# Designing a nanobody against a MoaD/ThiS family protein

The target is a MoaD/ThiS family protein from a Candidatus Bathyarchaeota archaeon.

Target sequence: MVCVRVRFYASLRDEIGAEEVVMYLSDSSFYSLLSRLKALFDGRADRLFSEDGKLRDGLIVSVNNSIVHLSNVRELKLCENDIVDFMPAPSGG

Starting nanobody, numbered sequentially along the chain: DVQLQASGGGSVQAGGSLRLSCVASQNLSSLYNLGWYRQVPGSQRERVALIYEDAFAYAGSVEGRFTISRDNAKNSIYLQMNNLKPEDSAVYYCRAYRRRPYWGQGTQVTVSS

Backbone model:
């Protein structure tokens, strides 16, 4: 069982309806985290996903303050007490 | 049709404990996204604690103080609330999902300082 703290920033905070959620997961993969978020938030976490179920473009994701590139999230494993941050990428002017 | 009946609310001093119960009219094994929400007047309902399969989720403000559990034999879910704070005062609702969400009646929790 892996304990992960998940935080939502800026407009995602309001869209998801949560600022911070502490998750307990038996599968430490990053995609297990995403699947559980989608299930537990009754579709509001759909703001994190595209229609094909992949992580939506235009998000910045970090684990312990290190930005994760979306091409690499498939291989990402989470550790006990990891902090995962989701935030929208800034709009380009 | 799923009926949920929540109980166990009441008044307690800060630092105290309460245990909420919610009984479902259906076997819990046929339900999912079991959990507790709370609401203060004028605010949106807030997720407090949820169960989905082998995963648990807690609002950061209650983590370490509240524990969600279930007893399939009694068709019940529970919320053990320890080290209660005045900020925890709210109407607490249980919720379960079976093709769509079903809500229990609220139970008032009041924490005085």
């Amino acid at each position: 069982m892996v304990c992960v703290r998940v935080r939502f920033y800026a407009s995602l905070r309001d869209e998801i309806g949560a600022e911070e959620v502490v998750m307990y997961l038996s599968d430490s993969s990053f995609y297990s985290l995403l699947s559980r978020l989608k299930a537990l938030f009754d579709g509001r976490a759909d703001r994190l996903f595209s229609e094909d179920g992949k992580l939506r473009d235009g998000l910045i994701v970090s684990v312990n303050n290190s930005i994760v590139h979306l091409s690499n999230v498939r291989e990402l494993k989470l550790c006990e007490n990891d902090i995962v941050d989701f935030m929208p990428a800034p709009s380009g002017g | 049709d799923v009926q949920l009946q929540a109980s166990g609310g009441g008044s307690v001093q800060a630092g105290g404990s309460l245990r909420l119960s919610c009984v479902a009219s259906q076997n819990l094994s046929s339900l999912y996204n079991l959990g507790w929400y709370r609401q203060v007047p004028g605010s949106q309902r807030e997720r407090v604690a949820l169960i989905y399969e082998d995963a648990f989720a807690y609002a950061g403000s209650v983590e370490g103080r509240f524990t969600i559990s279930r007893d399939n034999a009694k068709n019940s879910i529970y919320l053990q609330m320890n080290n209660l704070k005045p900020e925890d005062s709210a109407v607490y609702y249980c919720r379960a999902y079976r093709r769509r969400p079903y809500w229990g009646q609220g139970t008032q929790v009041t924490v005085s300082s």

All structures and binding effects described here are computed, and none has been tested by experiment.

## Step 1

What does N33S/Y52F, in CDR1 and CDR2, do to the starting nanobody?

Predicted affinity increases. Ser33 keeps the hydrogen bond that Asn33 makes to the backbone of target Ala39 but gives up the one to Asp42. Phe52 stays against the target's helical Ala39 and Leu40 while losing tyrosine's contact with Arg36. Dropping the hydroxyl may suit this nonpolar patch, though neither mutation is isolated. This design becomes the template, the best so far and the basis for further mutations.

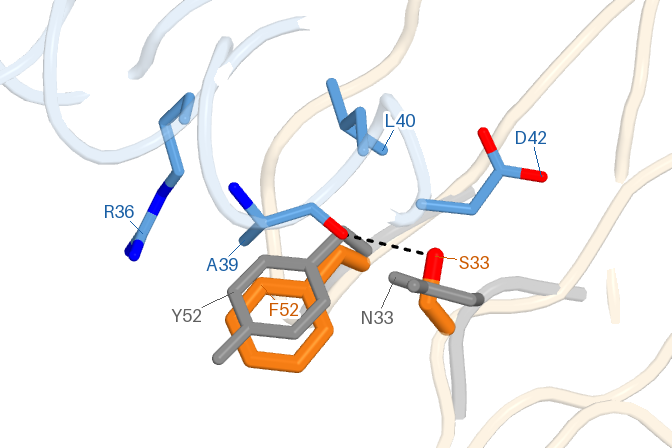
Y52F and N33S near target Arg36, Ala39, Leu40 and Asp42, with old side chains in gray, new ones in orange and target residues in blue. Dashes in these pictures mark polar contacts in a single prediction; only those that persist from model to model count as bonds in the text.

## Step 2

How does the template respond to S33N/Y58A?

The pair is predicted to be strongly deleterious, and no reliable binding mode emerges. In the template, CDR2's Tyr58 forms a backbone hydrogen bond with target Val22 and rests against Tyr24, both in a strand. Alanine could keep that bond but has no ring to cover Tyr24. Since Asn33 is accommodated in the starting design, Y58A is the likelier cause. The template is kept.

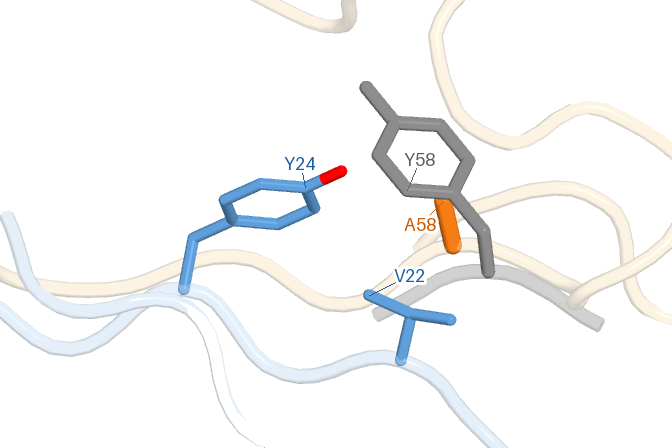
Y58A with target Val22 and Tyr24.

## Step 3

What happens with S33W alone?

A large loss is predicted, with the nanobody's placement left uncertain. Ser33 hydrogen-bonds to the backbone of target Ala39 near the end of the helix. A bulky, rigid indole probably cannot fit where the smaller serine and asparagine do. Ser33 stays.

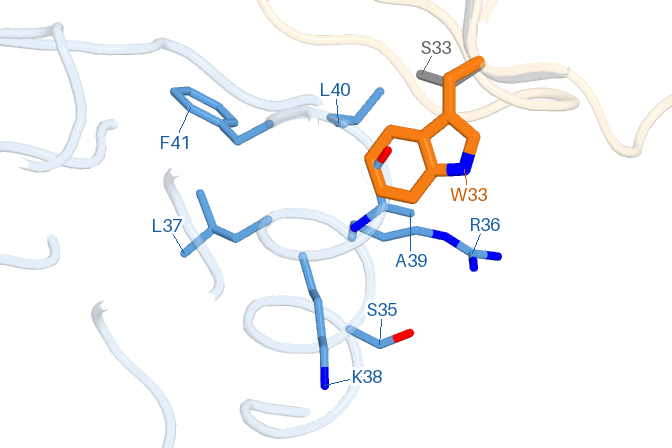
S33W laid onto the earlier design's pose, beside target residues Ser35 through Phe41.

## Step 4

What is the effect of I51V/F56G in CDR2?

Predicted affinity falls sharply, and the complex cannot be modeled with confidence. Ile51 only grazes target Leu40, whereas Phe56 lies against target Tyr24 and hydrogen-bonds to it backbone to backbone. Glycine removes the ring and makes the chain more flexible, so it is the more plausible cause, although a shorter residue 51 could also disturb the fold. Neither mutation is kept.

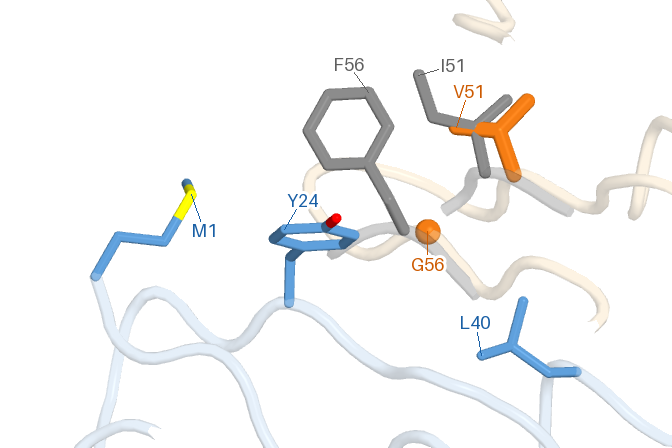
F56G and I51V with target Met1, Tyr24 and Leu40.

## Step 5

How does L50Y, also in CDR2, fare?

It is predicted to destabilize the complex severely, leaving no dependable model of the interface. Leu50 sits against the target's hydrophobic Leu40 and Phe41. Tyrosine is longer and ends in a polar hydroxyl, and either feature could spoil that fit. The template retains Leu50.

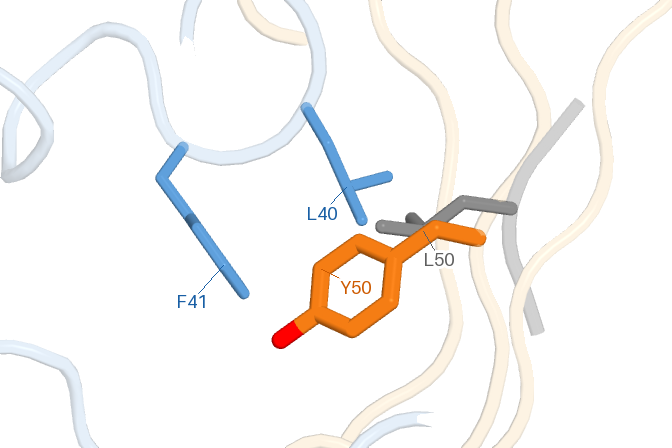
L50Y with target Leu40 and Phe41.

## Step 6

What follows from F52Y/A57Y?

The result is a large predicted loss, without a trustworthy binding orientation. Phe52 contacts target Ala39 and Leu40, as tyrosine does in the starting design, so that reversion seems unlikely to explain so much. CDR2's Ala57 lightly brushes target Val21, Val22, Met23 and Leu40. It probably faces a tight space between strand and helix, with no room for a ring. The template stands.

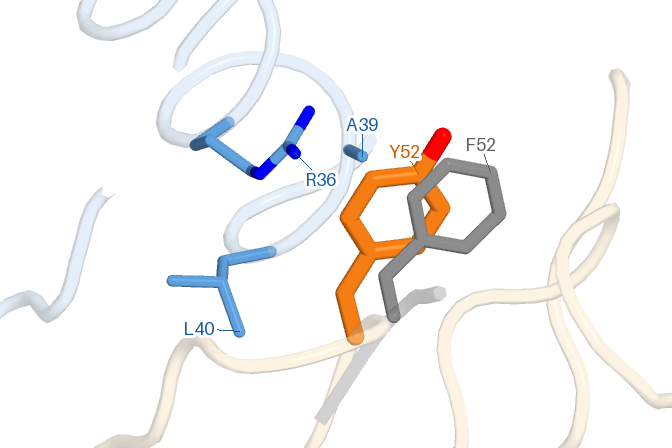
F52Y with target Arg36, Ala39 and Leu40.

## Step 7

Where does F52W/E53D leave the design?

The pair is predicted to be about neutral. Trp52 reaches target Met23 and Arg36 as well as Ala39 and Leu40, but the shorter Asp53 loses glutamate's salt bridge to Arg36 and has no stable target contact.

Elsewhere, framework Arg47 gains contact with target Leu40, and Ser33 loses its bond to Ala39. The nanobody's Asp54 now bonds to target Ser26 through its backbone instead of its side chain. These gains and losses may cancel, and the template is unchanged.

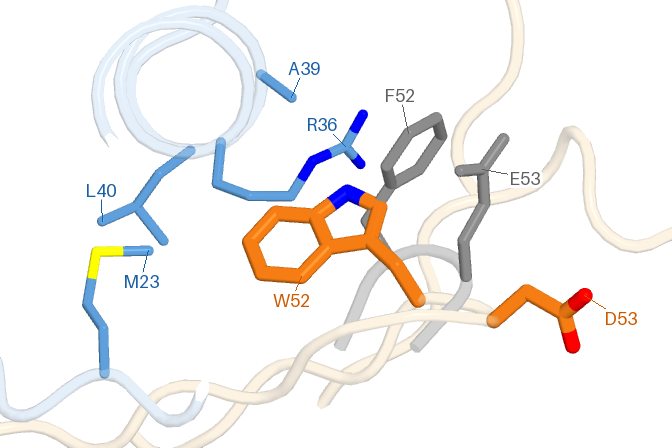
F52W and E53D with target Met23, Arg36, Ala39 and Leu40.

## Step 8

What does S33K/F56Y do?

It is predicted to be beneficial. Lys33 preserves the hydrogen bond to the backbone of target Ala39 and adds a salt bridge with Asp42, a natural partner for its flexible, positively charged side chain. Tyr56 keeps phenylalanine's ring contact and backbone bond with target Tyr24 and also touches Met1.

The nanobody's Arg47 and Ala57 settle against target Leu40, with Arg47 bonding to its backbone and no longer sitting close to the like charge of target Arg44. The nanobody's Tyr97 loses contact with Asp42. The credit cannot be divided between the mutations, and both enter the template.

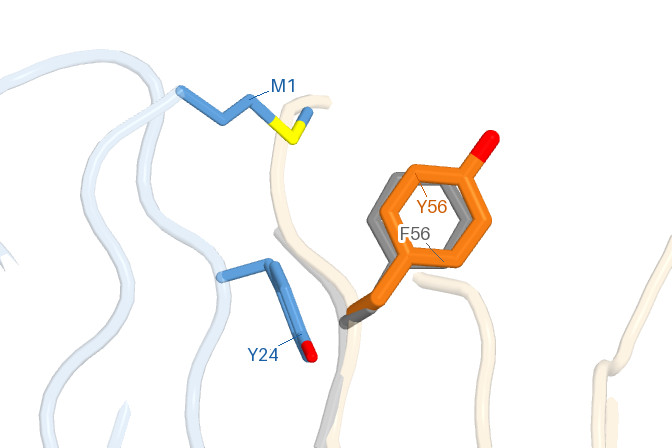
F56Y with target Met1 and Tyr24.

## Step 9

How does the template take D54V/A57E?

Predicted affinity decreases steeply, and the model cannot place the nanobody reliably. In CDR2, Asp54 hydrogen-bonds to target Ser26 and forms a salt bridge with Arg36, and a valine side chain can do neither. Glu57 would bring bulk and charge to the spot where alanine meets the target's nonpolar Met23 and Leu40. Either mutation could be responsible, and both are dropped.

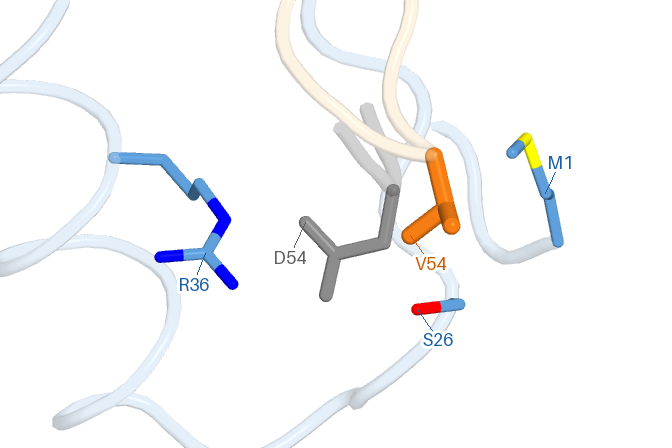
D54V laid onto the earlier design's pose, with target Met1, Ser26 and Arg36.

## Step 10

What is the outcome of F52P?

A large gain is predicted. Phe52 contacts target Arg36 and Leu40, while Pro52 sits against Ala39 and Leu40. The neighboring Glu53 now lies along Arg36, and Lys33 loses its hydrogen bond to the Ala39 backbone.

These modest shifts do not explain the size of the gain. Proline may hold CDR2 in a favorable shape while offering the helix a compact nonpolar surface. Pro52 joins the template.

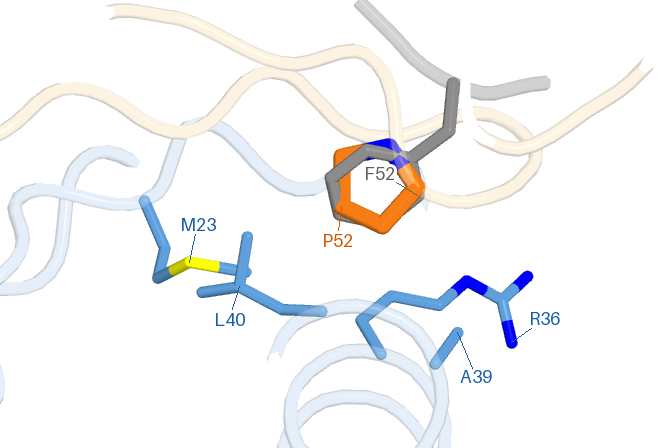
F52P with target Met23, Arg36, Ala39 and Leu40.

## Step 11

What comes of P52M/Y58W?

The combination is predicted to be highly deleterious and yields no convincing complex. Methionine could offer a nonpolar surface to target Ala39 and Leu40, but lacks proline's backbone constraint. Tryptophan may be too broad for the place where Tyr58 meets target Val22 and Tyr24. The two effects cannot be separated, and the template stays as it is.

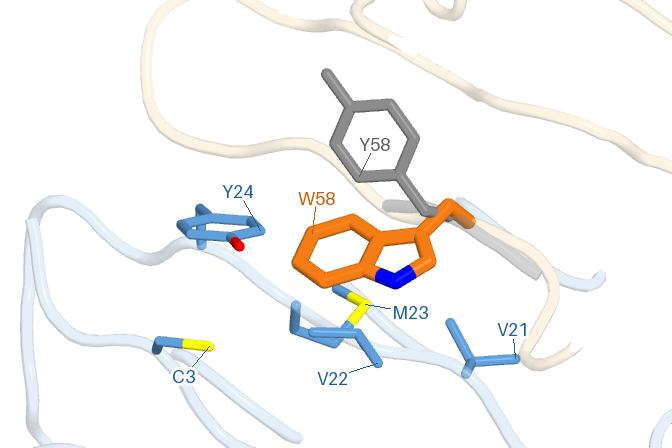
Y58W laid onto the earlier design's pose, with target Cys3, Val21, Val22, Met23 and Tyr24.

## Step 12

How does A57Y/Y58F compare with the template?

Predicted affinity drops heavily, and the binding mode is unresolved. Phe58 retains the ring and backbone that tyrosine uses against target Tyr24 and Val22, so it looks the milder mutation. Ala57 fits against target Met23 and Leu40, and every variant that enlarges it has fared badly. Crowding is a reasonable inference, although position 57 is never changed alone. Neither mutation is carried forward.

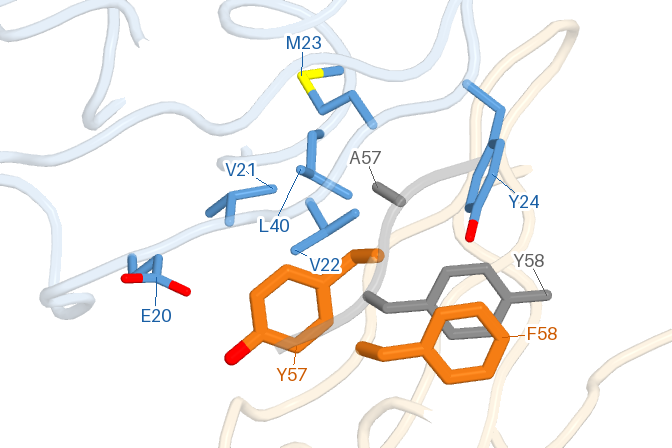
A57Y and Y58F with target Glu20, Val21, Val22, Met23, Tyr24 and Leu40.

## Step 13

What does R95Y in CDR3 change?

Predicted affinity is essentially unchanged. Arg95's salt bridge with target Asp42 becomes a hydrogen bond from Tyr95. In CDR1, Tyr32 gains contact with target Ala39, and Lys33 trades its packing against Ala39 for hydrogen bonds to the backbone of Ala39 and Leu40. A neutral donor seems sufficient here, perhaps because Lys33 also offers Asp42 a positive charge. The template keeps Arg95.

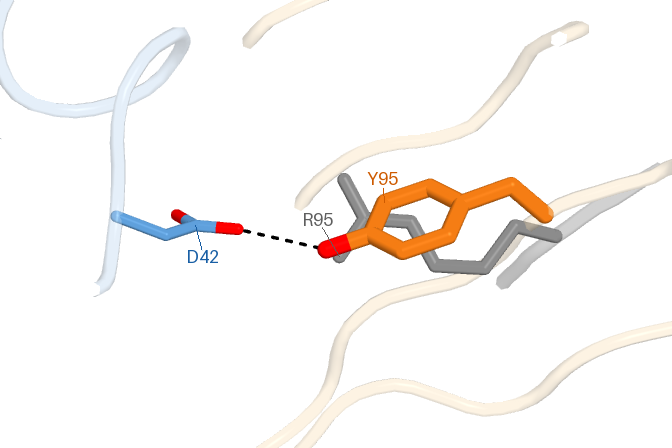
R95Y with target Asp42.

## Step 14

What happens with Y56D?

This mutation is predicted to destabilize the complex greatly, and no well-defined arrangement is found. Tyr56 covers target Met1 and Tyr24 and forms a backbone hydrogen bond with the latter. Aspartate could still make that bond, but it replaces a broad ring with a small charged group. Together with the glycine variant, this suggests that the position needs aromatic packing. Tyr56 remains.

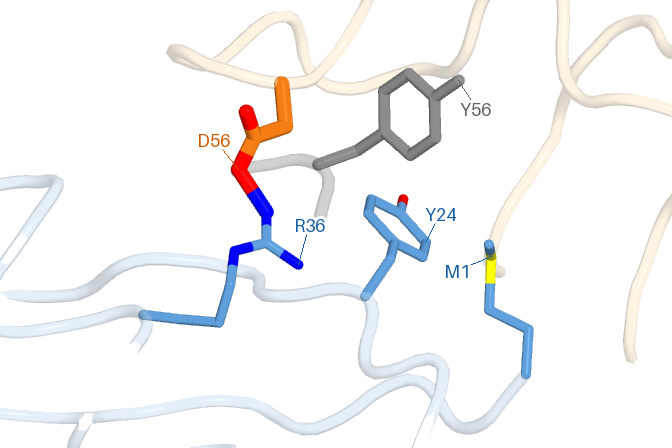
Y56D with target Met1, Tyr24 and Arg36.

## Step 15

What is the effect of L50I/P52E?

A large loss is predicted. Ile50 still touches target Leu40, Glu52 still touches Ala39 and Leu40, and Lys33 even regains its bond to the Ala39 backbone, so the contacts do not explain the result. Losing proline's rigidity, placing a charge against a nonpolar patch or changing the branching at position 50 could each contribute. The template is retained.

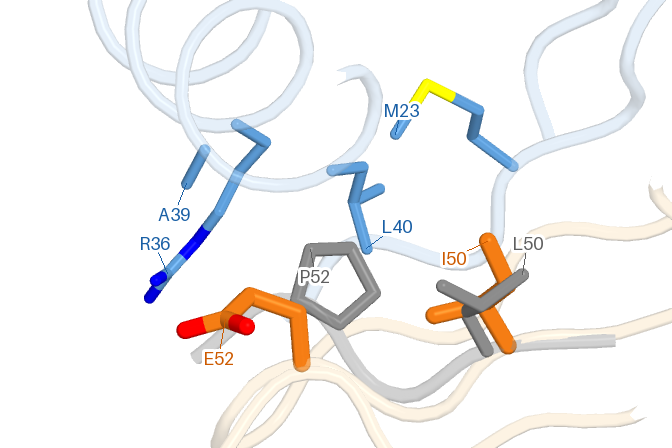
P52E and L50I with target Met23, Arg36, Ala39 and Leu40.

## Step 16

How does L50F/R95F fare?

The pair is predicted to be strongly deleterious. Phe50 keeps leucine's contact with target Leu40, but Phe95 loses the salt bridge to Asp42 and finds no lasting partner. Lys33 also loses its packing against target Ala39. Unlike tyrosine, phenylalanine cannot hydrogen-bond to Asp42, and a ring at position 50 may fit poorly, as L50Y suggests. Either or both could matter, and neither is kept.

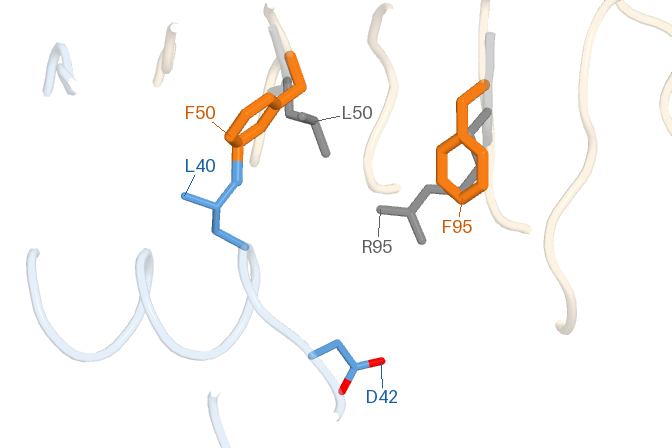
L50F and R95F with target Leu40 and Asp42.

## What the target wants from a binder

The best design is the template from step 10, which differs from the start by N33K/Y52P/F56Y. It has a confidently modeled interface and much higher predicted affinity.

Final sequence: DVQLQASGGGSVQAGGSLRLSCVASQNLSSLYKLGWYRQVPGSQRERVALIPEDAYAYAGSVEGRFTISRDNAKNSIYLQMNNLKPEDSAVYYCRAYRRRPYWGQGTQVTVSS

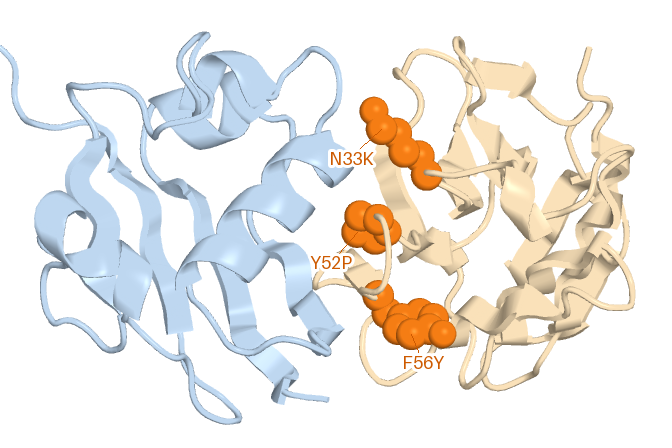
The whole final complex, with the target in pale blue, the nanobody in pale orange and the side chains that differ from the start as orange spheres.

The predictions favor a binder whose CDR2 spans the target's strand and helix. Along the strand, they favor aromatic residues at 56 and 58, which rest against target Tyr24 and make backbone bonds to Tyr24 and Val22. Framework Gly60 and Glu63, never varied here, extend this edge to target Glu20 and Arg5.

Around target Leu40, compact nonpolar side chains are favored: Leu50, Ala57 and especially Pro52, with framework Arg47 alongside. The flanking charges are met by opposite ones, with Glu53 and Asp54 facing target Arg36, and Lys33 and Arg95 facing target Asp42. A hydrogen-bonding tyrosine at 95 is predicted to serve about as well.

The clearest things to avoid, each predicted to be costly on its own, are tryptophan at 33, tyrosine at 50 and aspartate at 56. Paired mutations also argue, less directly, against enlarging Ala57, removing the ring at 56 or 58, exchanging Pro52 for a flexible residue, and making 54 or 95 nonpolar.